Antibody variants against a cyanobacterial nucleotidyl transferase domain

The target is a polymerase nucleotidyl transferase domain-containing protein from Cyanobacteriota: MLRWPEPHQVLRQVETWAAEQAARVPSLERVAVFGSYGRGQAGVGSDLDLLLIDAHASGSQQERLLLWPLERLPLSCDALVLTPAEHSALLAEGSRFAGELRRDVRWVWPRRS

The starting binder is an antibody Fv: VH: QVQLQESGPGLVKPSETLSLTCTVSGMSVSNHHLHWVRQAPGKGLEWLGVILDNGNTFYNTPFTSRLTISVDTSKNQFSLKLSSVTAADTAVYYCARGTSTSTNHWGQGTLVTVSS VL: EIVLTQSPDFQSVTPKEKVTITCRASQSVSILLHWYQQKPDQSPKLLIKHADILESGIPSRFSGSGSGTDFTLTINSLEAEDAATYYCQQSVQGTATFGQGTKLEIK

The target site includes the stretch from Phe34 to Asp49, the helical residues Gln61, Gln62 and Leu65, a strand from Asp78 to Leu80, and the region around Arg96 and Phe97. Binder residues carry H: for heavy chain or L: for light chain and are numbered sequentially along each; target residues have no prefix. Every structure and outcome here comes from computation, with no laboratory measurement behind it. Each mutant is made from and compared with the current lead, initially the starting binder.

1. Q: Does swapping H:Phe58 to Glu make predicted binding tighter or looser? A: Tighter, and this mutant becomes the current lead. In CDR-H2, the phenylalanine rests against Arg96. Glutamate keeps that contact and adds a salt bridge, so matching the arginine's positive charge probably explains the gain.

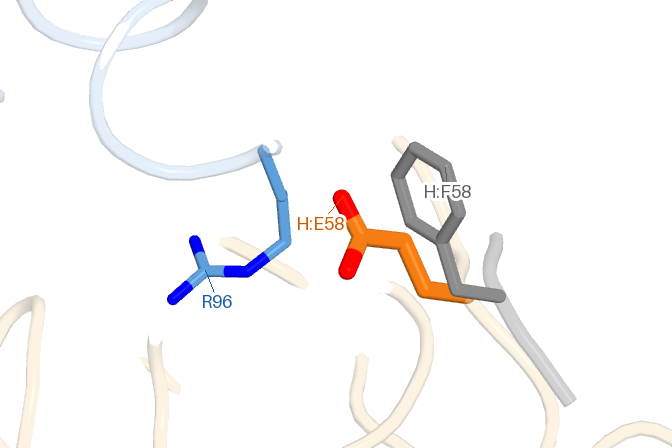
H:Phe58 to Glu, with the old side chain in gray, the new one in orange and target Arg96 in blue. Only one of the repeated predictions is pictured each time, with dashes for its possible hydrogen bonds; the text follows the consensus of the predictions, so the two can differ.

2. Q: If H:Thr99 goes to Tyr, does binding suffer? A: Yes, it is predicted to suffer, and the swap is dropped. This CDR-H3 threonine only grazes Asp47 and Asp78, whereas tyrosine lies against Phe34 and Gly35. Elsewhere, L:Ile53 loses contact with Gln62 and L:Glu55 comes near the similarly charged Asp78, suggesting that the ring shifts the fit unfavorably in this lead.

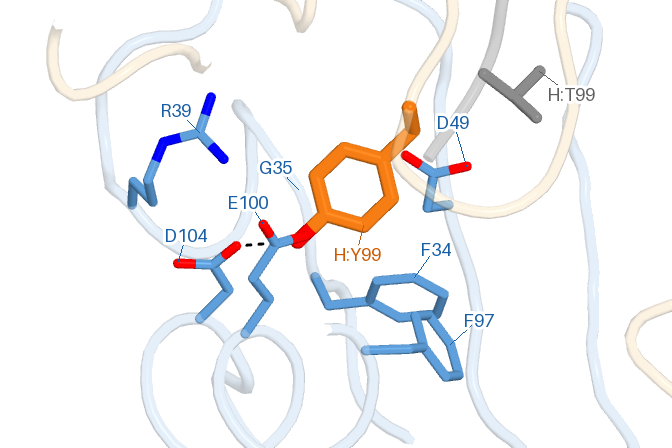
H:Thr99 to Tyr, with target residues including Phe34, Gly35 and Asp49.

3. Q: Does H:Asn31 to His give the target a stronger partner? A: Yes, a stronger one in the prediction, and it takes the lead. The CDR-H1 asparagine skims Gln41, Ala42, Gly43 and Ser46. Histidine makes a hydrogen bond to the Gln41 backbone, which may anchor the binder to this target loop.

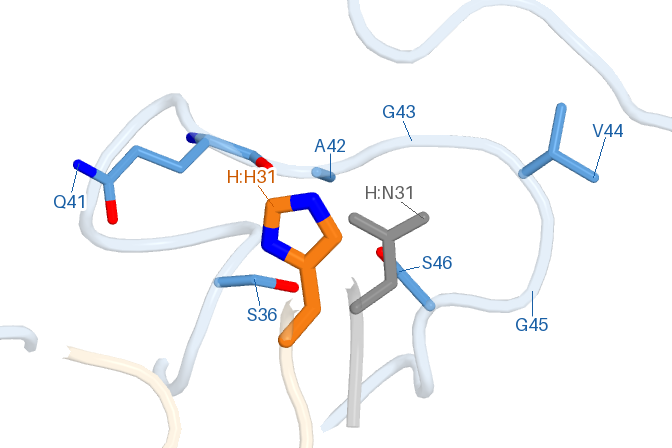
H:Asn31 to His, beside target Ser36 and Gln41 through Ser46.

4. Q: With L:Ile53 to Val, is the target held more tightly or more loosely? A: More tightly, as modelled, so the swap is kept. Either side chain at this CDR-L2 position sits against Gln61, Gln62 and Leu65. The smaller valine may fit more easily, but the unchanged contacts do not explain the gain.

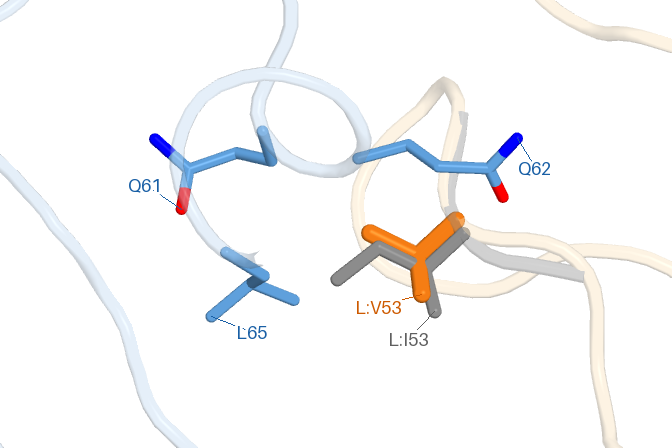
L:Ile53 to Val, with target Gln61, Gln62 and Leu65.

5. Q: Would H:Thr99 to Tyr, made in the updated lead, harm binding? A: No, predicted binding holds steady, and the lead keeps threonine. This time tyrosine rests on Asp47, replacing faint contacts with Asp47 and Asp78. H:His31 gains contacts with Arg39 and Gln41, while L:Ser91 and L:Val92 lose backbone hydrogen bonds to Arg96. The gains and losses may cancel.

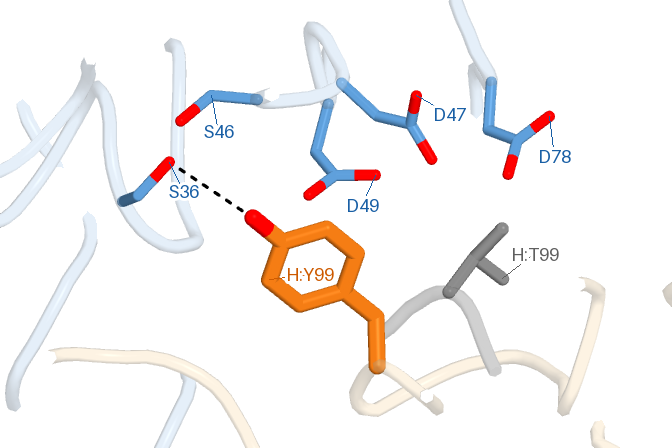
H:Thr99 to Tyr, with target residues including Asp47, Asp49 and Asp78.

6. Q: Is the H:His33 to Asn mutant a stronger partner than the current lead? A: Yes, it is computed to be stronger, and it is carried forward. The CDR-H1 histidine has no stable target contact, while asparagine just reaches Arg39. H:Asp53 also gains a hydrogen bond to Ser36, so the smaller residue may help by letting its neighbors settle.

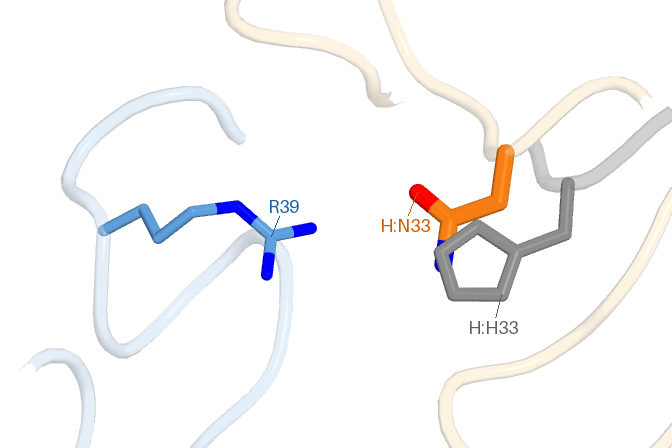
H:His33 to Asn, near target Arg39.

7. Q: Do L:Ser30 to Phe and L:Ile31 to Val together tighten or loosen binding? A: They tighten it in the prediction, and both CDR-L1 swaps join the lead. Serine only brushes Leu90 and Glu93, whereas phenylalanine lays its ring against Ala89, Leu90 and Glu93. Valine keeps isoleucine's contact with Gln61, and H:Thr99 gains a hydrogen bond to Asp78. Covering nonpolar surface could help, but this mutant cannot separate the two swaps.

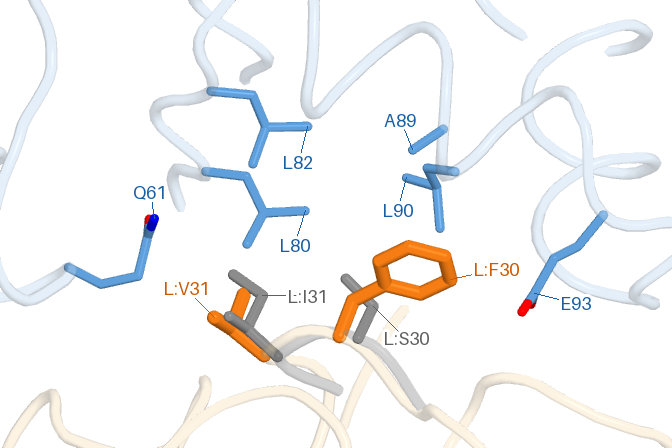
L:Ser30 to Phe and L:Ile31 to Val, with target residues including Gln61, Ala89, Leu90 and Glu93.

8. Q: If H:Thr101 goes to Leu, does binding suffer? A: Yes, modelled binding weakens, so threonine stays. In CDR-H3, it hydrogen-bonds to Asp78 and touches Phe97. Leucine contacts Phe34, Asp78, Ala79, Leu80 and Phe97 but cannot make that bond, and H:His31 and H:Asp53 lose their bonds to Ser36. A bulkier, nonpolar group probably fits poorly beside the aspartate, despite touching more of the target.

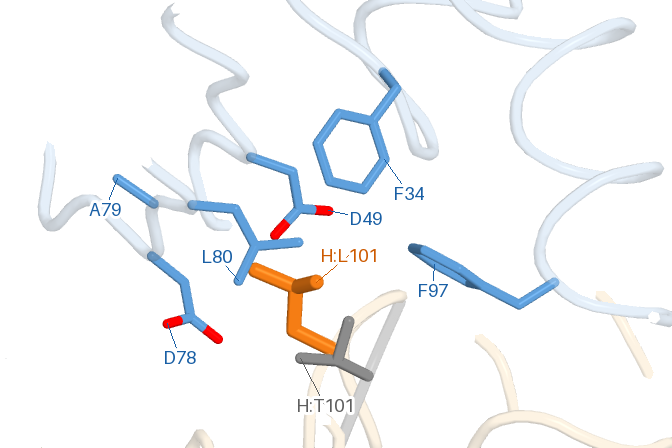
H:Thr101 to Leu, among target Phe34, Asp49, Asp78, Ala79, Leu80 and Phe97.

9. Q: Does H:His32 to Tyr make a stronger partner? A: No, the prediction is for an equivalent one, and the lead stands. Either ring at this CDR-H1 position lies against Gly45, so tyrosine appears to do much the same job as histidine.

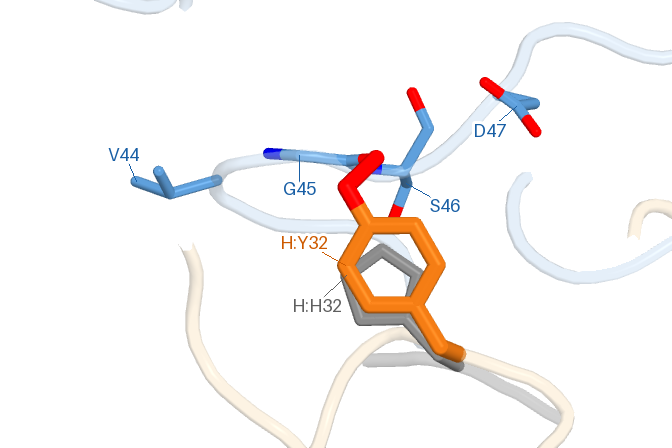
H:His32 to Tyr, beside target Val44, Gly45, Ser46 and Asp47.

10. Q: Is binding tighter or looser with L:Gly94 to Gln? A: Neither; it is expected to be about the same, and glycine stays. Both residues at this CDR-L3 position make only glancing contact with Arg96, so the added amide seems to find no useful partner.

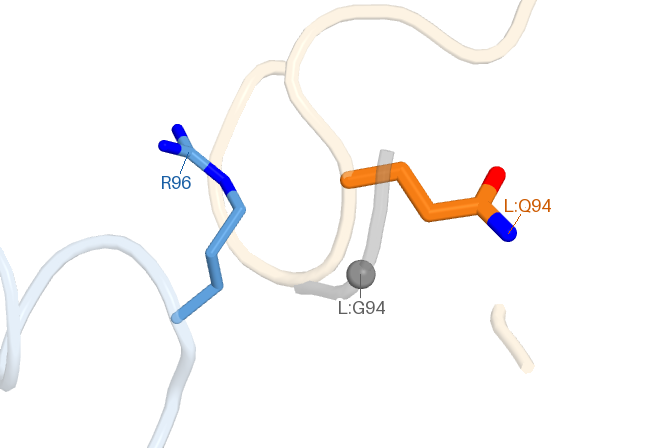
L:Gly94 to Gln, near target Arg96.

11. Q: Would H:Ser30 to Thr cost any binding? A: No, computed binding holds level, and the lead is unchanged. This CDR-H1 residue scarcely reaches Gln41 in either form, which probably leaves the extra methyl group little to act on.

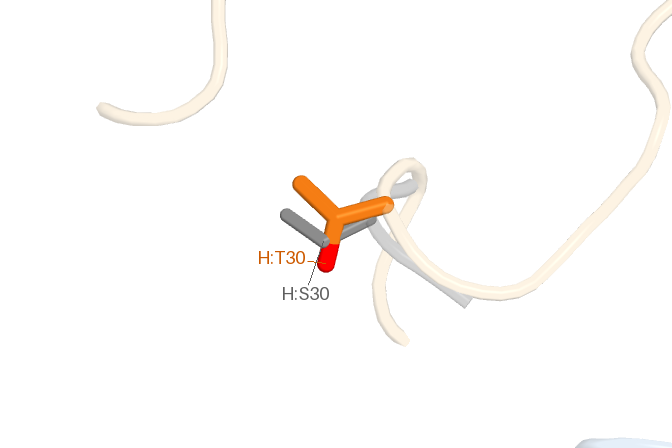
H:Ser30 to Thr, with no target residue near enough to be drawn.

12. Q: Does the target gain a stronger partner from H:Ser100 to Thr? A: No, a comparable one by prediction, so serine remains. Both CDR-H3 residues touch Phe34 and hydrogen-bond to Asp49, suggesting that the shared hydroxyl is what counts. H:His31 loses contacts with Ser36, Ala42 and Ser46 at no evident cost.

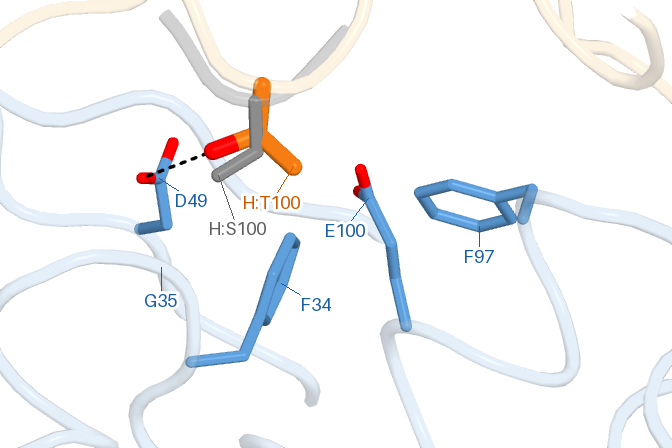
H:Ser100 to Thr, with target residues including Phe34 and Asp49.

13. Q: Does the H:Thr101 to Ser mutant bind more tightly or more loosely? A: Neither, as modelled, and it is not adopted. Threonine's bond to Asp78 and contact with Phe97 fade to light touches with serine. New hydrogen bonds from H:Ser100 to Glu100 and from H:His32 to the Val44 backbone may compensate. This position seems to accept a small polar residue more readily than leucine.

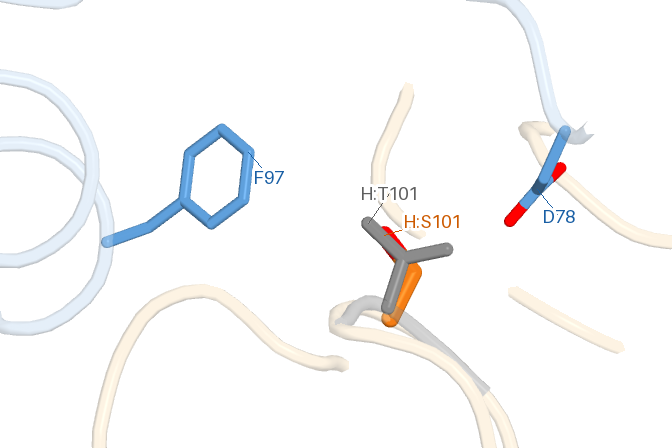
H:Thr101 to Ser, with target Asp78 and Phe97.

14. Q: If H:Ser30 to Tyr and L:Val53 to Lys are made together, does binding suffer? A: Yes, it is expected to suffer, and neither swap is kept. Tyrosine, like serine, hardly reaches Gln41. Lysine retains valine's contact with Leu65 but loses Gln61 and Gln62, while H:Thr99 loses its bond to Asp78. A long, charged side chain may suit that helix surface poorly, though neither swap is tested alone.

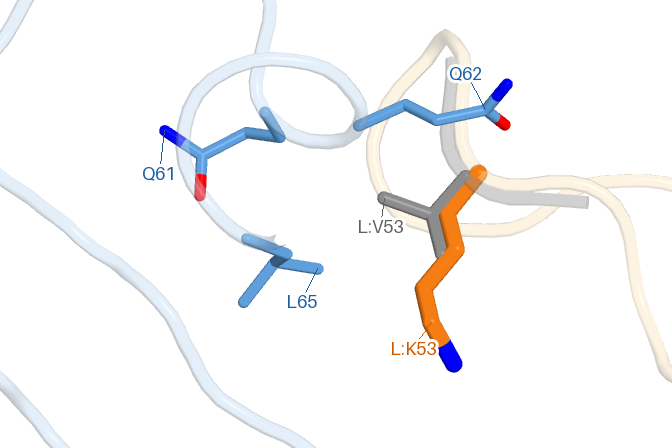
L:Val53 to Lys, with target Gln61, Gln62 and Leu65.

15. Q: Do H:Asp53 to Gln and H:Thr99 to His produce a stronger partner? A: No, a weaker one in the prediction, so the current lead stays. The CDR-H2 aspartate forms a salt bridge with Arg39, bonds to Ser36 and touches Gln41; glutamine only touches and hydrogen-bonds to Arg39. Histidine keeps threonine's hydrogen bond to Asp78 and adds bonds to Asp47 and Asp49. The lost charge pair may outweigh these additions, but either swap could contribute.

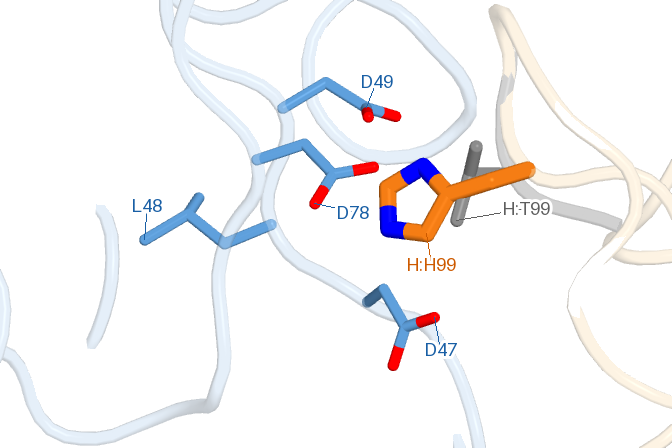
H:Thr99 to His, with target Asp47, Leu48, Asp49 and Asp78.

16. Q: Does H:Asn54 to Ser tighten or loosen the hold on the target? A: Neither; predicted binding is similar, and asparagine stays. Both residues sit at the fringe of Arg39 and Gln41, so this CDR-H2 side chain probably contributes little.

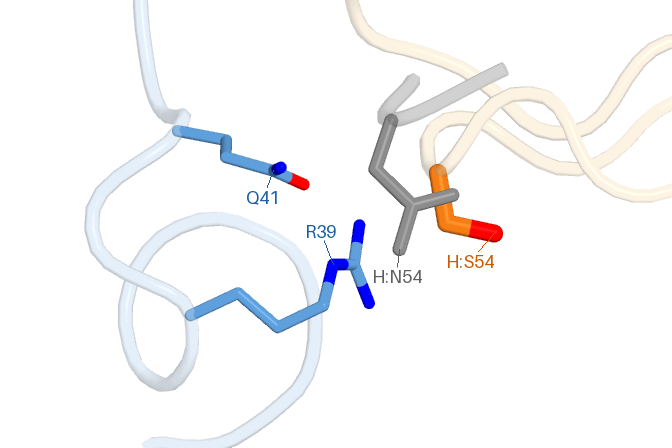
H:Asn54 to Ser, near target Arg39 and Gln41.

17. Q: Would binding suffer with H:Asp53 to Asn plus L:Phe30 to Ser? A: Yes, the predicted loss is large, and both swaps are dropped. Asparagine hydrogen-bonds to Arg39 but gives up the salt bridge and the contacts with Ser36 and Gln41. H:His31 also loses bonds to Ser36 and Gln41. On the light chain, serine leaves only a faint touch on Leu90 where the ring meets Ala89, Leu90 and Glu93. Both regions lose contacts, so this mutant alone cannot show which matters more.

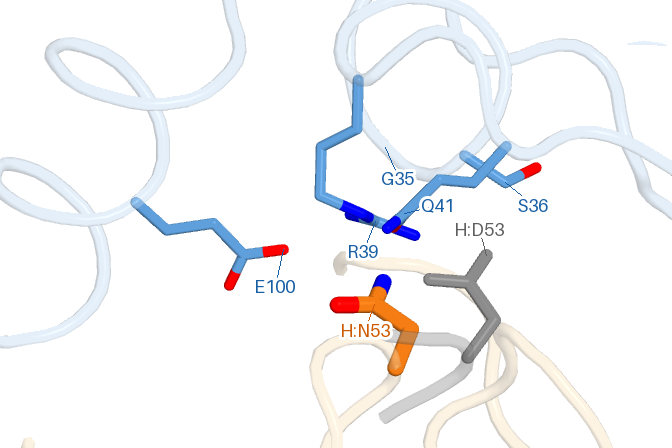
H:Asp53 to Asn, with target residues including Ser36, Arg39 and Gln41.

18. Q: Do L:Phe30 to Ser and L:Gly94 to Gln give the target a stronger partner? A: No, a roughly equal one as computed, and the lead is retained. The ring's contacts again shrink to a brush with Leu90, and glutamine, like glycine, only grazes Arg96. Since L:Gly94 to Gln is neutral alone, L:Phe30 appears dispensable. By inference, losing H:Asp53 is the likelier cause of the large drop in mutant 17.

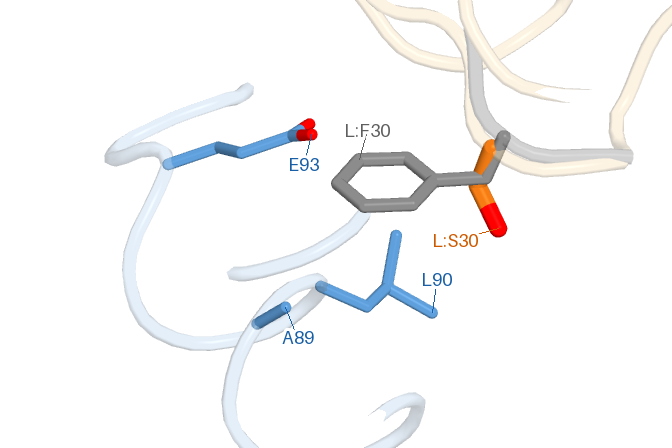
L:Phe30 to Ser, with target Ala89, Leu90 and Glu93.

The best design overall is mutant 7, which carries H:Asn31 to His, H:His33 to Asn, H:Phe58 to Glu, L:Ser30 to Phe, L:Ile31 to Val and L:Ile53 to Val. It is predicted to bind far better than the starting binder, and its interface is modelled with confidence.

Its sequence is: VH: QVQLQESGPGLVKPSETLSLTCTVSGMSVSHHNLHWVRQAPGKGLEWLGVILDNGNTEYNTPFTSRLTISVDTSKNQFSLKLSSVTAADTAVYYCARGTSTSTNHWGQGTLVTVSS VL: EIVLTQSPDFQSVTPKEKVTITCRASQSVFVLLHWYQQKPDQSPKLLIKHADVLESGIPSRFSGSGSGTDFTLTINSLEAEDAATYYCQQSVQGTATFGQGTKLEIK

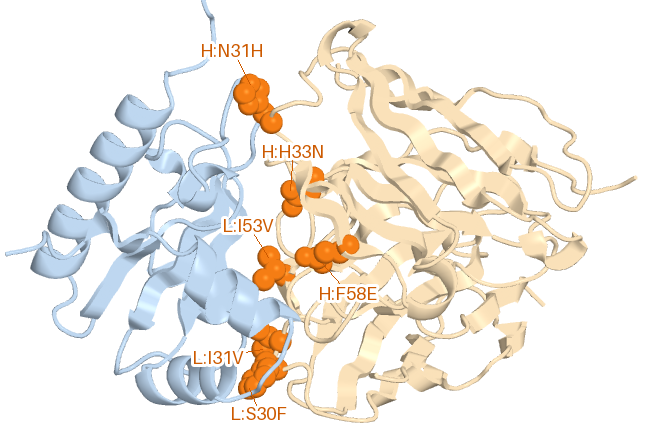
The whole final complex, with the target in pale blue, the binder in pale orange and side chains that differ from the start as orange spheres.

Against this target, the predictions favor acidic side chains facing the arginines: H:Glu58 at Arg96 and, judging from paired swaps, H:Asp53 at Arg39. The target's aspartates are met by positive charges and small hydroxyl groups. H:Arg97 pairs with Asp47 and L:Lys49 with Asp78, though neither is varied here, while H:Thr99 and H:Thr101 bond to Asp78 and H:Ser100 to Asp49.

The predictions also favor polar H:His31 at the Gln41 loop, H:Asn33 near Arg39 and compact, nonpolar L:Val53 against Gln61, Gln62 and Leu65. L:Phe30 and L:Val31 help as a pair, although the ring seems optional. Further untested contacts come from L:Leu32 and L:His50 around Leu80, L:Asp52 at Gln61 and Gln62, and the CDR-L3 backbone at Arg96 and Phe97.

The predictions argue against neutralizing H:Asp53, putting leucine in place of H:Thr101 and, less certainly, putting lysine in place of L:Val53. Rings at H:Thr99 bring no gain in any mutant tried, and single swaps at the peripheral H:Ser30, H:Asn54 and L:Gly94 change little. Matching charge and side-chain size appears to count for more here than simply adding contacts.